Scientist: A phenylalanine sits among leucines on a helical face of this target, a carrier domain-containing protein from Desulfovibrionaceae.

The target sequence is MKELEELKSRLRNCLHTILELEPDLDDIELSHDLRDEFGMLKMLIERINEMELVEDDVARIESATVSFLEELQLPMSHVKVAAERRRFLQ

The starting minibinder is MFEIIDKLIDKIYDKFPEFKDLSDDERDKFYKYYPYIKYLLRFLMVFIEGIAGGGSEETVREELYALAPEFDDPEFREIIKRFFDRFLKD

Computed backbone of the complex, before any changes:
Amino acid sequence: MKELEELKSRLRNCLHTILELEPDLDDIELSHDLRDEFGMLKMLIERINEMELVEDDVARIESATVSFLEELQLPMSHVKVAAERRRFLQ
Amino acid sequence: MFEIIDKLIDKIYDKFPEFKDLSDDERDKFYKYYPYIKYLLRFLMVFIEGIAGGGSEETVREELYALAPEFDDPEFREIIKRFFDRFLKD
């Protein structure tokens, strides 16, 4: 019971972290394209209280959330590779 | 569409000035990555909803792979599959 409430809190934190992207996407007019996705996220947050969670599930979701946020660095990775190729070919 | 992408590039540009050095070919590859963020978020939502909702690993995997055909670039399709295979059980 105490552990389930902790698992719910951890899941809630993950979903809120993802939700924090919505204002940034709104600033660059992408939030309309992602309206369904953020709507699903908000509905999922409302459902957490009714969920039966286990540690392994929450840990996997936490890891996937971190990896998703790291993938937002993907444009930087491509720029770095392209810049190194440009220098090498000069 | 290009205006939205330009605003995203400007935000990334302020954070990662190396993006100035992109050639036209590299810039075209970057524009392919804009839909990547959208699909990665959708994949993440499907993953979280499936795992937290008590779905079987097989069902979640099938739903995630069903989203992959919307990419017309095999390279990005493999990146998405590789991303989520890390978090699924056998």

Colleague: That is target Phe68, which the binder's third helix lies across. All structures and outcomes here are model predictions, and real binding may differ.

Scientist: The first step is Glu3Ile/Pro35Lys/Leu44Ile in the binder. Only Leu44 touches the target, at Ile18, Ala64 and Phe68. What happens?

Colleague: Predicted affinity increases, and this becomes the working design. Ile44 keeps those partners, while the pose shifts and binder Ile37 reaches target Pro75. The branched side chain may fit better, though the other substitutions could contribute.

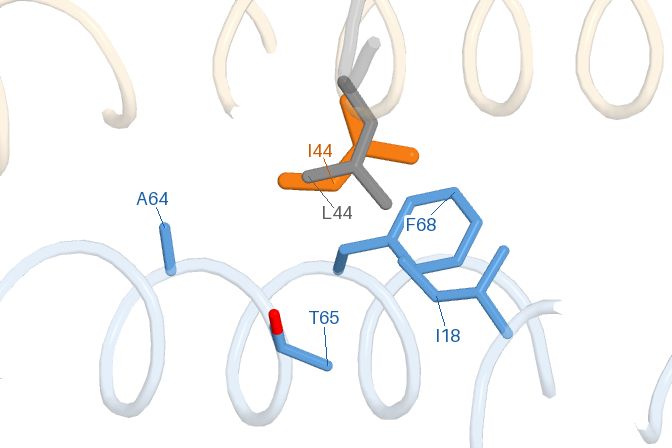
Leu44Ile beside target Ile18, Ala64 and Phe68, with the old side chain gray, the new one orange and target residues blue. Each close-up shows one of several predicted models, with close polar atoms joined by dashes; a bond that most other predictions lack is treated as absent in the text.

Scientist: What about Glu18Asp/Phe19Tyr/Met45His/Lys89Glu? Glu18 and Phe19 meet target Arg86, Met45 lies against target Glu37 and Leu41, and Lys89 pairs with target Asp56.

Colleague: The predicted effect is strongly negative, with no reliable pose. Polar histidine may suit the leucine poorly, and Glu89 would face a like charge.

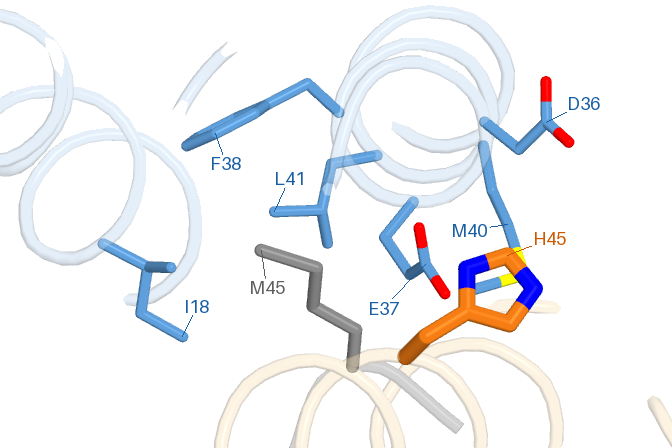
Met45His overlaid on the earlier pose, near target Glu37, Met40 and Leu41.

Scientist: And Phe19Met/Asp21Leu/Glu26Phe/Lys89Ser? Phe19 touches target Arg86, and the others form salt bridges with target Arg86, Arg85 and Asp56, respectively.

Colleague: Predicted affinity decreases sharply, and the model cannot place the binder with confidence. Removing those charge pairs together is a plausible cause.

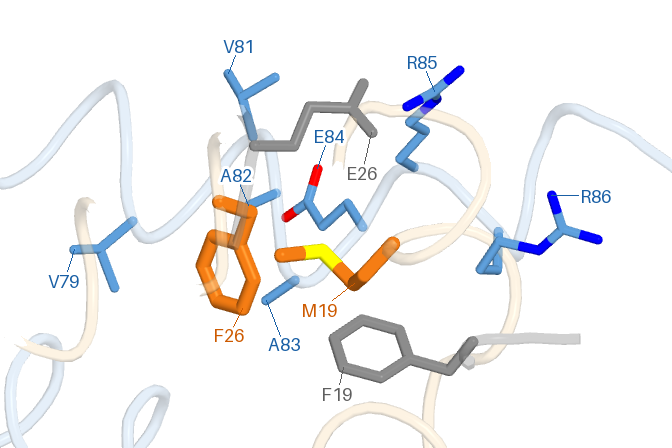
Phe19Met/Glu26Phe overlaid on the earlier pose, near target Ala82, Arg85 and Arg86.

Scientist: Next is Ile3Leu/Phe19Trp/Tyr33Lys/Ile79Met. Ile3 makes no contact, Phe19 meets target Arg86, Tyr33 rests on target Pro75 and His78, and Ile79 on target Glu71.

Colleague: That is predicted to be very harmful. The pose moves, Trp19 finds no steady partner, and Lys33 pairs with target Glu71. That salt bridge probably cannot replace a ring lying against proline and histidine.

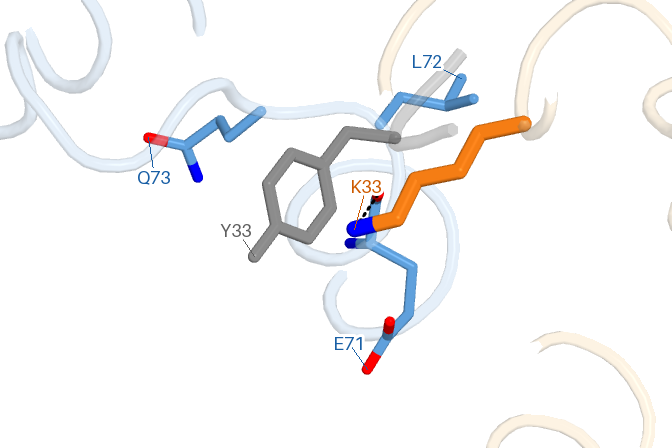
Tyr33Lys near target Glu71 and Leu72, with the old binder overlaid on the new pose.

Scientist: How does Phe2Ser/Ile5Glu/Tyr34Val/Phe87His fare? The first two lie outside the interface. Tyr34 touches target Leu30 and hydrogen-bonds to target Asp33, while Phe87 meets target Arg60, Ser63, Ala64 and Ser67.

Colleague: The predicted effect is positive, so these join the working design. Val34 keeps only the leucine contact. His87 retains its partners and adds a hydrogen bond to target Ser67. A polar ring plausibly suits this serine-lined patch, although its contribution isn't isolated.

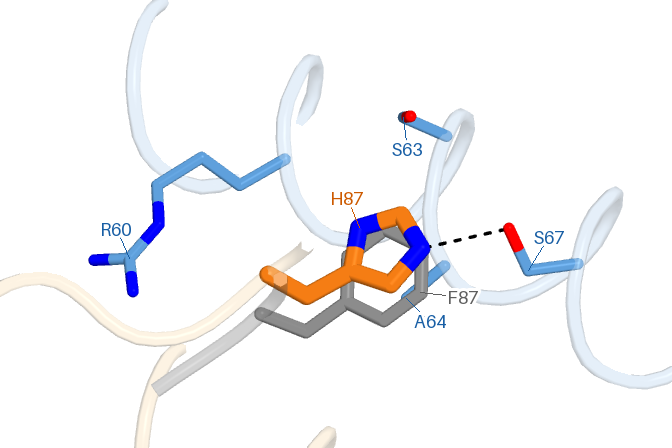
Phe87His beside target Arg60, Ser63, Ala64 and Ser67.

Scientist: Consider Met45Tyr/Ile48Met/Ala52Tyr/Leu88Trp. On the target, Met45 contacts Glu37, Met40 and Leu41; Ile48 contacts Leu15, Leu44 and Ile61; Ala52 meets Met51; and Leu88 grazes Arg60.

Colleague: Predicted affinity decreases steeply, and no dependable pose emerges. Adding so much bulk may keep the third helix from seating.

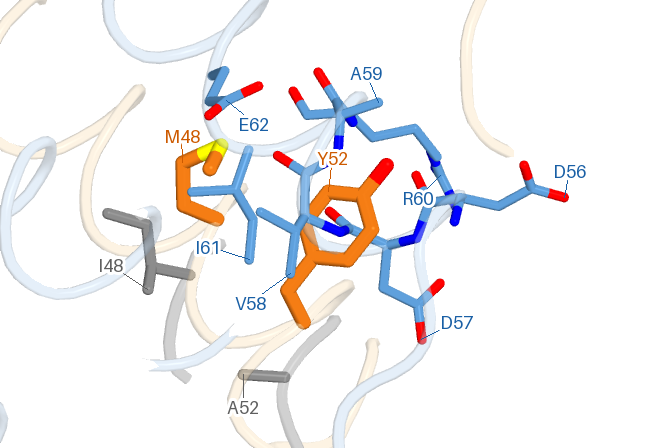
Ile48Met/Ala52Tyr overlaid on the earlier pose, near target Asp57, Arg60 and Ile61.

Scientist: Then Ile12Leu/Tyr33Phe/Glu49Phe/Glu75Lys? Tyr33 sits on target Pro75 and His78, and Glu49 touches target Leu44 and pairs with target Arg47. The others make little or no contact.

Colleague: The predicted effect is markedly negative. Phe33 keeps its partners, while Phe49 lies against target Met43 and Leu44. Its lost salt bridge is the most visible suspect.

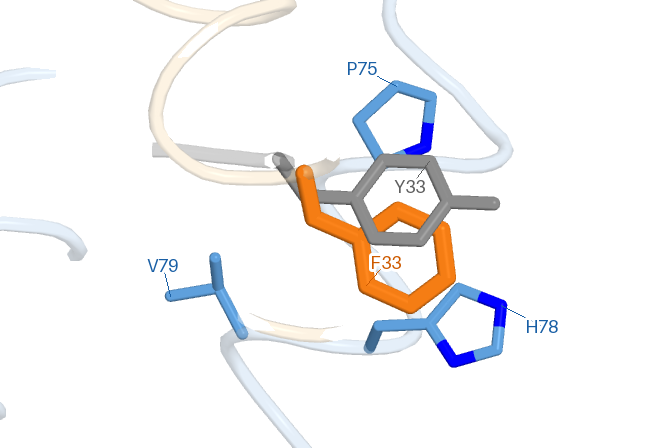
Tyr33Phe beside target Pro75, His78 and Val79.

Scientist: What of Glu18Asn/Phe30Val/Tyr36Leu/Ile44Met? On the target, Glu18 touches Arg85, Phe30 covers Val79 and Ala82, Tyr36 meets Pro75, and Ile44 contacts Ile18, Ala64 and Phe68.

Colleague: Predicted affinity is about unchanged, and the working design stays. Val30 only brushes target Ala82, but Leu36 keeps the proline and Met44 holds target Ala64 and Phe68, trading Ile18 for Thr65. New salt bridges elsewhere may offset the lost packing.

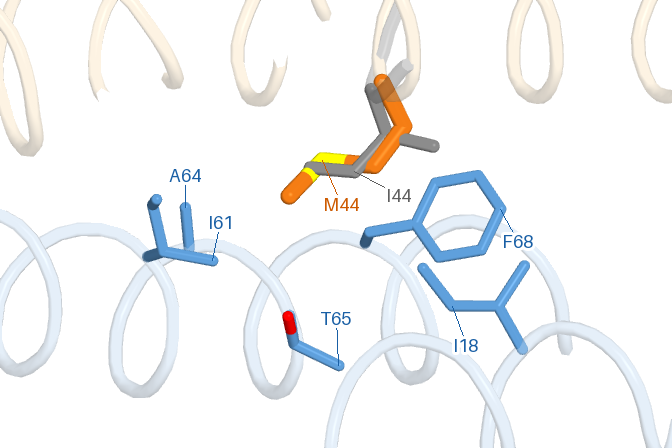
Ile44Met among target Ile18, Ala64, Thr65 and Phe68.

Scientist: Now Phe19Tyr/Ile37Leu/Ala52Asp/Arg86Lys. Phe19 has no steady partner here. Ile37 nestles among target Leu25, Leu72, Pro75, Met76 and Val79. Ala52 touches target Met51, and binder Arg86 bonds with target Ser67 and Glu70.

Colleague: This is predicted to be severely harmful. The pose shifts, and Leu37 meets target Leu21 and Leu34 instead. Asp52 pairs with target Arg47, while Lys86 keeps only the serine. Leucine may fit isoleucine's niche poorly, though a charge at 52 could also move the helix.

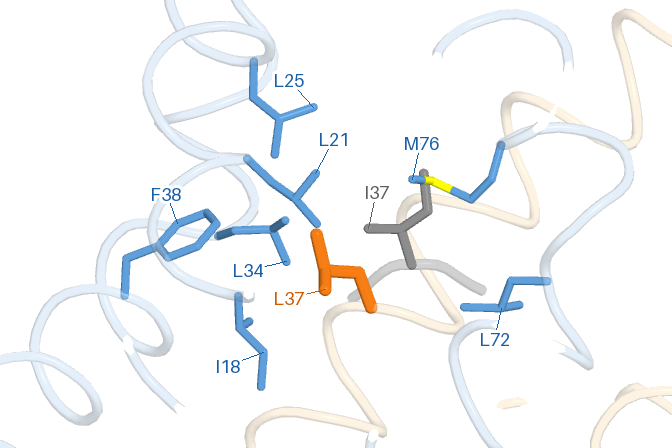
Ile37Leu among target Leu21, Leu25, Leu34, Leu72 and Met76.

Scientist: And Phe16Ala/Tyr33Met/Ile37Leu/Ile79Thr? Phe16 lacks a steady contact, Tyr33 and Ile37 flank target Pro75, and Ile79 touches target Glu71.

Colleague: Predicted affinity decreases. Met33 and Thr79 keep their partners, but Leu37 retains only target Leu72 and Met76, again suggesting that branching matters there.

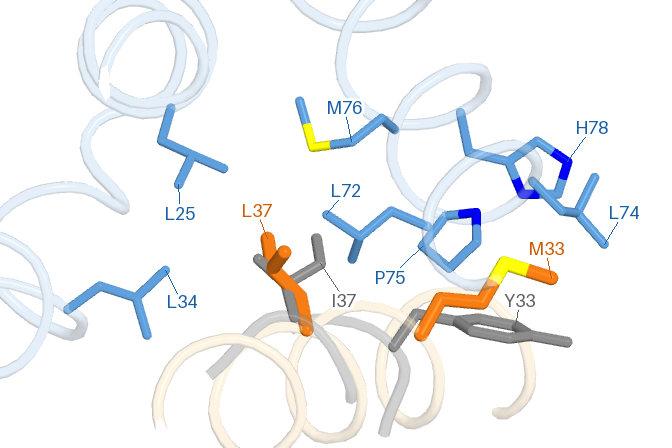
Tyr33Met/Ile37Leu near target Leu72, Pro75, Met76 and His78.

Scientist: What does Val34Met/Leu41Tyr/Ala52Phe/Arg82His do? Val34 touches target Leu30, and Leu41 sits against target Glu37, Phe38 and Phe68. Ala52 meets target Met51, and Arg82 pairs with target Glu71.

Colleague: The predicted effect is negative. Tyr41 reaches further and hydrogen-bonds to the backbone of target Ile18, and Met34 and Phe52 find new nonpolar partners. But binder positions 49 and 82 lose their salt bridges, which may outweigh the extra packing.

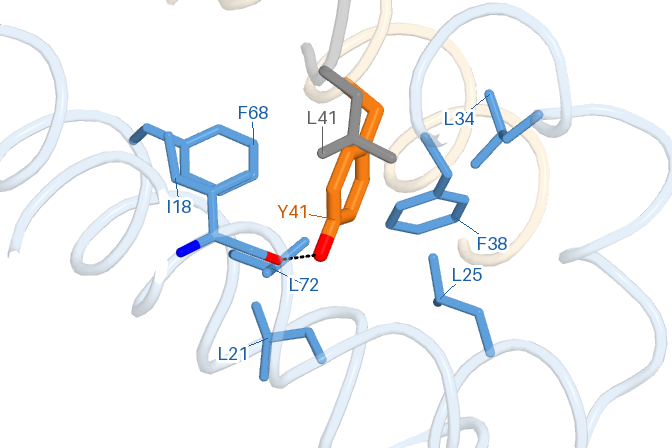
Leu41Tyr among target Ile18, Leu21, Phe38 and Phe68.

Scientist: How about Phe19Tyr/Tyr36Leu/Ile44Met/Phe47Leu? Phe19 is unengaged, Tyr36 touches target Pro75, Ile44 lies by target Phe68, and Phe47 covers target Ile61 and Ala64.

Colleague: The set is predicted to be harmless, without gain, so it isn't kept. Leu36 and Met44 preserve their contacts, suggesting some tolerance. Leu47 only skims target Ala64, perhaps offset by binder Glu18 pairing with target Arg86.

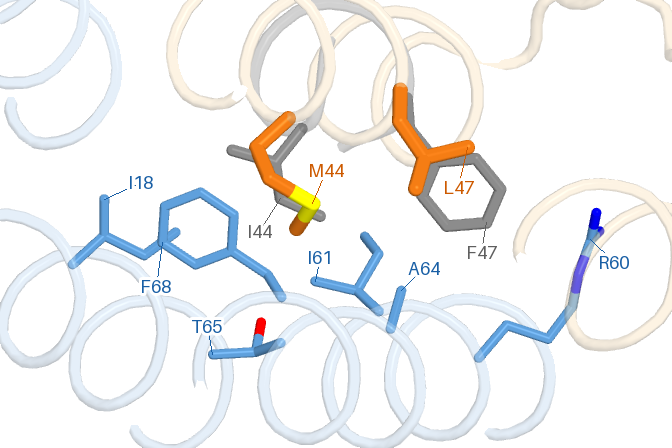
Ile44Met/Phe47Leu near target Ile18, Ile61, Ala64 and Phe68.

Scientist: Take Leu22Val/Tyr33Gln/Leu40Val/Leu88Phe. On the target, Leu22 touches Arg85, Tyr33 meets Pro75 and His78, Leu40 contacts Phe68 and Leu72, and Leu88 grazes Arg60.

Colleague: Predicted affinity decreases greatly. Val22 loses its contact, while the rest keep theirs. Smaller side chains at 33 and 40 may cover the same surface less well, but the contacts alone don't explain so large a drop.

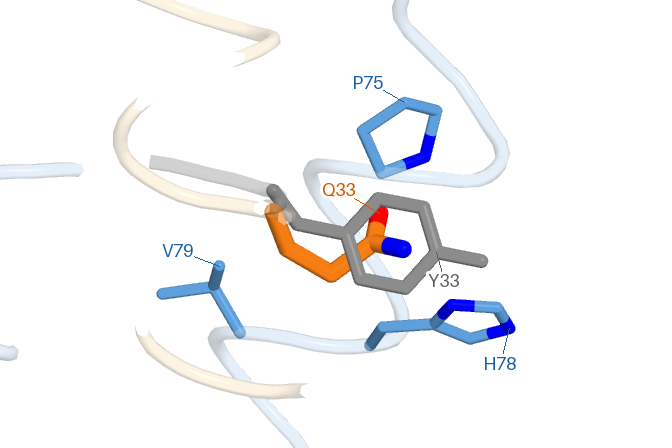
Tyr33Gln beside target Pro75, His78 and Val79.

Scientist: What follows from Ile9Val/Lys11Phe/Tyr36Leu/Met45Ile? The first two have no steady partners. Tyr36 rests on target Pro75, and Met45 on target Glu37, Met40 and Leu41.

Colleague: That is predicted to be helpful, and it becomes the working design. The contacts are unchanged, so the cause is uncertain. Isoleucine, less flexible than methionine and more compact than tyrosine, may offer a better nonpolar fit at 45.

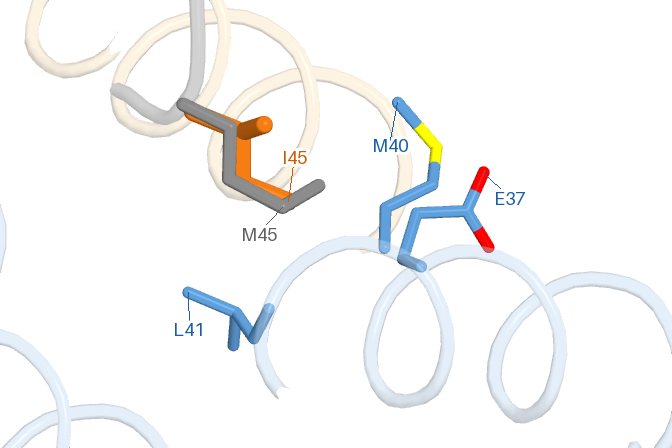
Met45Ile beside target Glu37, Met40 and Leu41.

Scientist: And Lys15Val/Pro17Arg/Tyr33Asn? Only Tyr33 holds the target steadily, at Pro75 and His78.

Colleague: The predicted effect is heavily negative. The pose shifts, Val15 and Asn33 meet target Met76, and binder Phe30 and Ile37 lose nonpolar contacts. Short, polar asparagine probably cannot hold this edge in place.

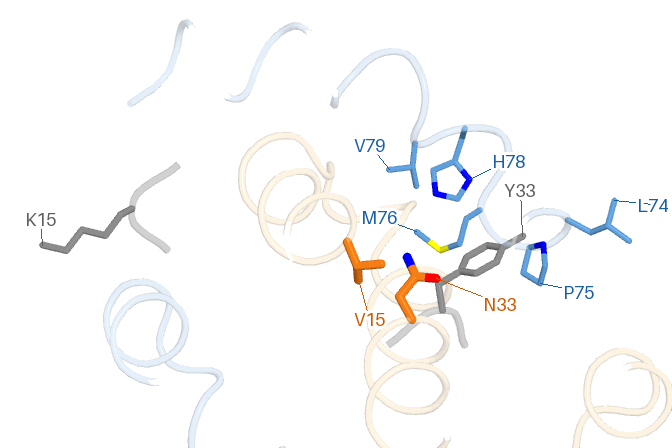
Lys15Val/Tyr33Asn near target Pro75, Met76 and His78.

Scientist: What about Phe30Arg/Leu36Phe/Arg42Gln/Ile51Glu? Phe30 spans target Leu30, Val79, Ala82 and Arg86, and Leu36 touches target Pro75. Arg42 pairs with target Glu37, and Ile51 meets target Asp57 and Ile61.

Colleague: Predicted affinity decreases substantially. Phe36 keeps the proline, but Arg30 makes only glancing contact and Gln42 trades a salt bridge for a hydrogen bond. Glu51 pairs with target Arg60 yet sits near the negative Asp57. Putting charges into nonpolar positions is probably costly.

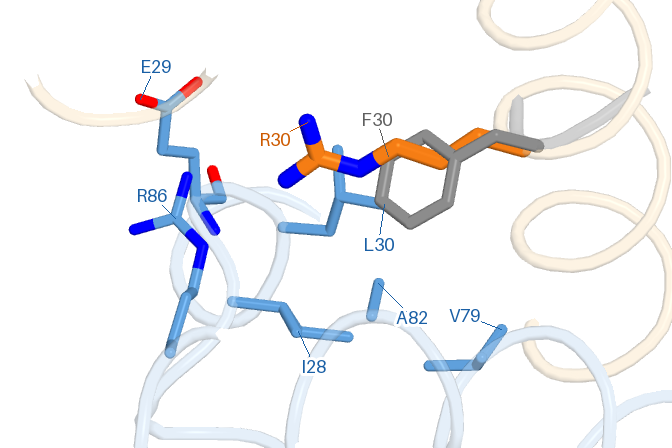
Phe30Arg near target Leu30, Val79, Ala82 and Arg86.

Scientist: Which design comes out best overall?

Colleague: The one combining Glu3Ile/Pro35Lys/Leu44Ile, Phe2Ser/Ile5Glu/Tyr34Val/Phe87His and Ile9Val/Lys11Phe/Tyr36Leu/Met45Ile. Its predicted affinity is far above the starting design's, and its interface is confidently modelled.

Its sequence is MSIIEDKLVDFIYDKFPEFKDLSDDERDKFYKYVKLIKYLLRFIIVFIEGIAGGGSEETVREELYALAPEFDDPEFREIIKRFFDRHLKD

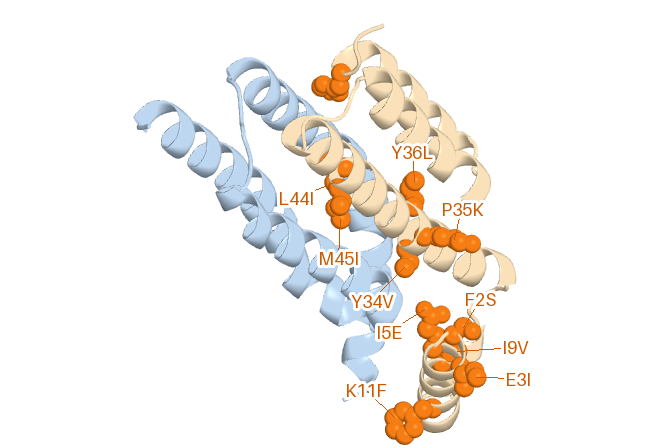
The final complex, with the target pale blue, the binder pale orange and side chains that differ from the start as orange spheres.

Scientist: So what does this target want from a binder?

Colleague: Substitutions came in groups, so individual preferences are inferences. The predictions favor a helix of medium-sized nonpolar side chains: binder Leu40, Leu41 and Ile44 around target Phe68, Ile37 by target Leu72 and Met76, Ile45 on target Leu41, and Ile48 by target Leu15 and Ile61. Binder positions 36 and 44 allow some variation.

At the edges, they favor binder Tyr33 against target Pro75 and His78, a small Ala52 by target Met51, and polar His87 beside target Ser67. Binder Arg42, Glu49, Arg82 and Lys89 supply opposite charges to target Glu37, Arg47, Glu71 and Asp56, respectively.

The predictions argue against replacing binder Tyr33 or Ile37, crowding positions 41, 45 and 52 with rings, putting charges at 30 or 51, and giving up salt bridges for extra packing.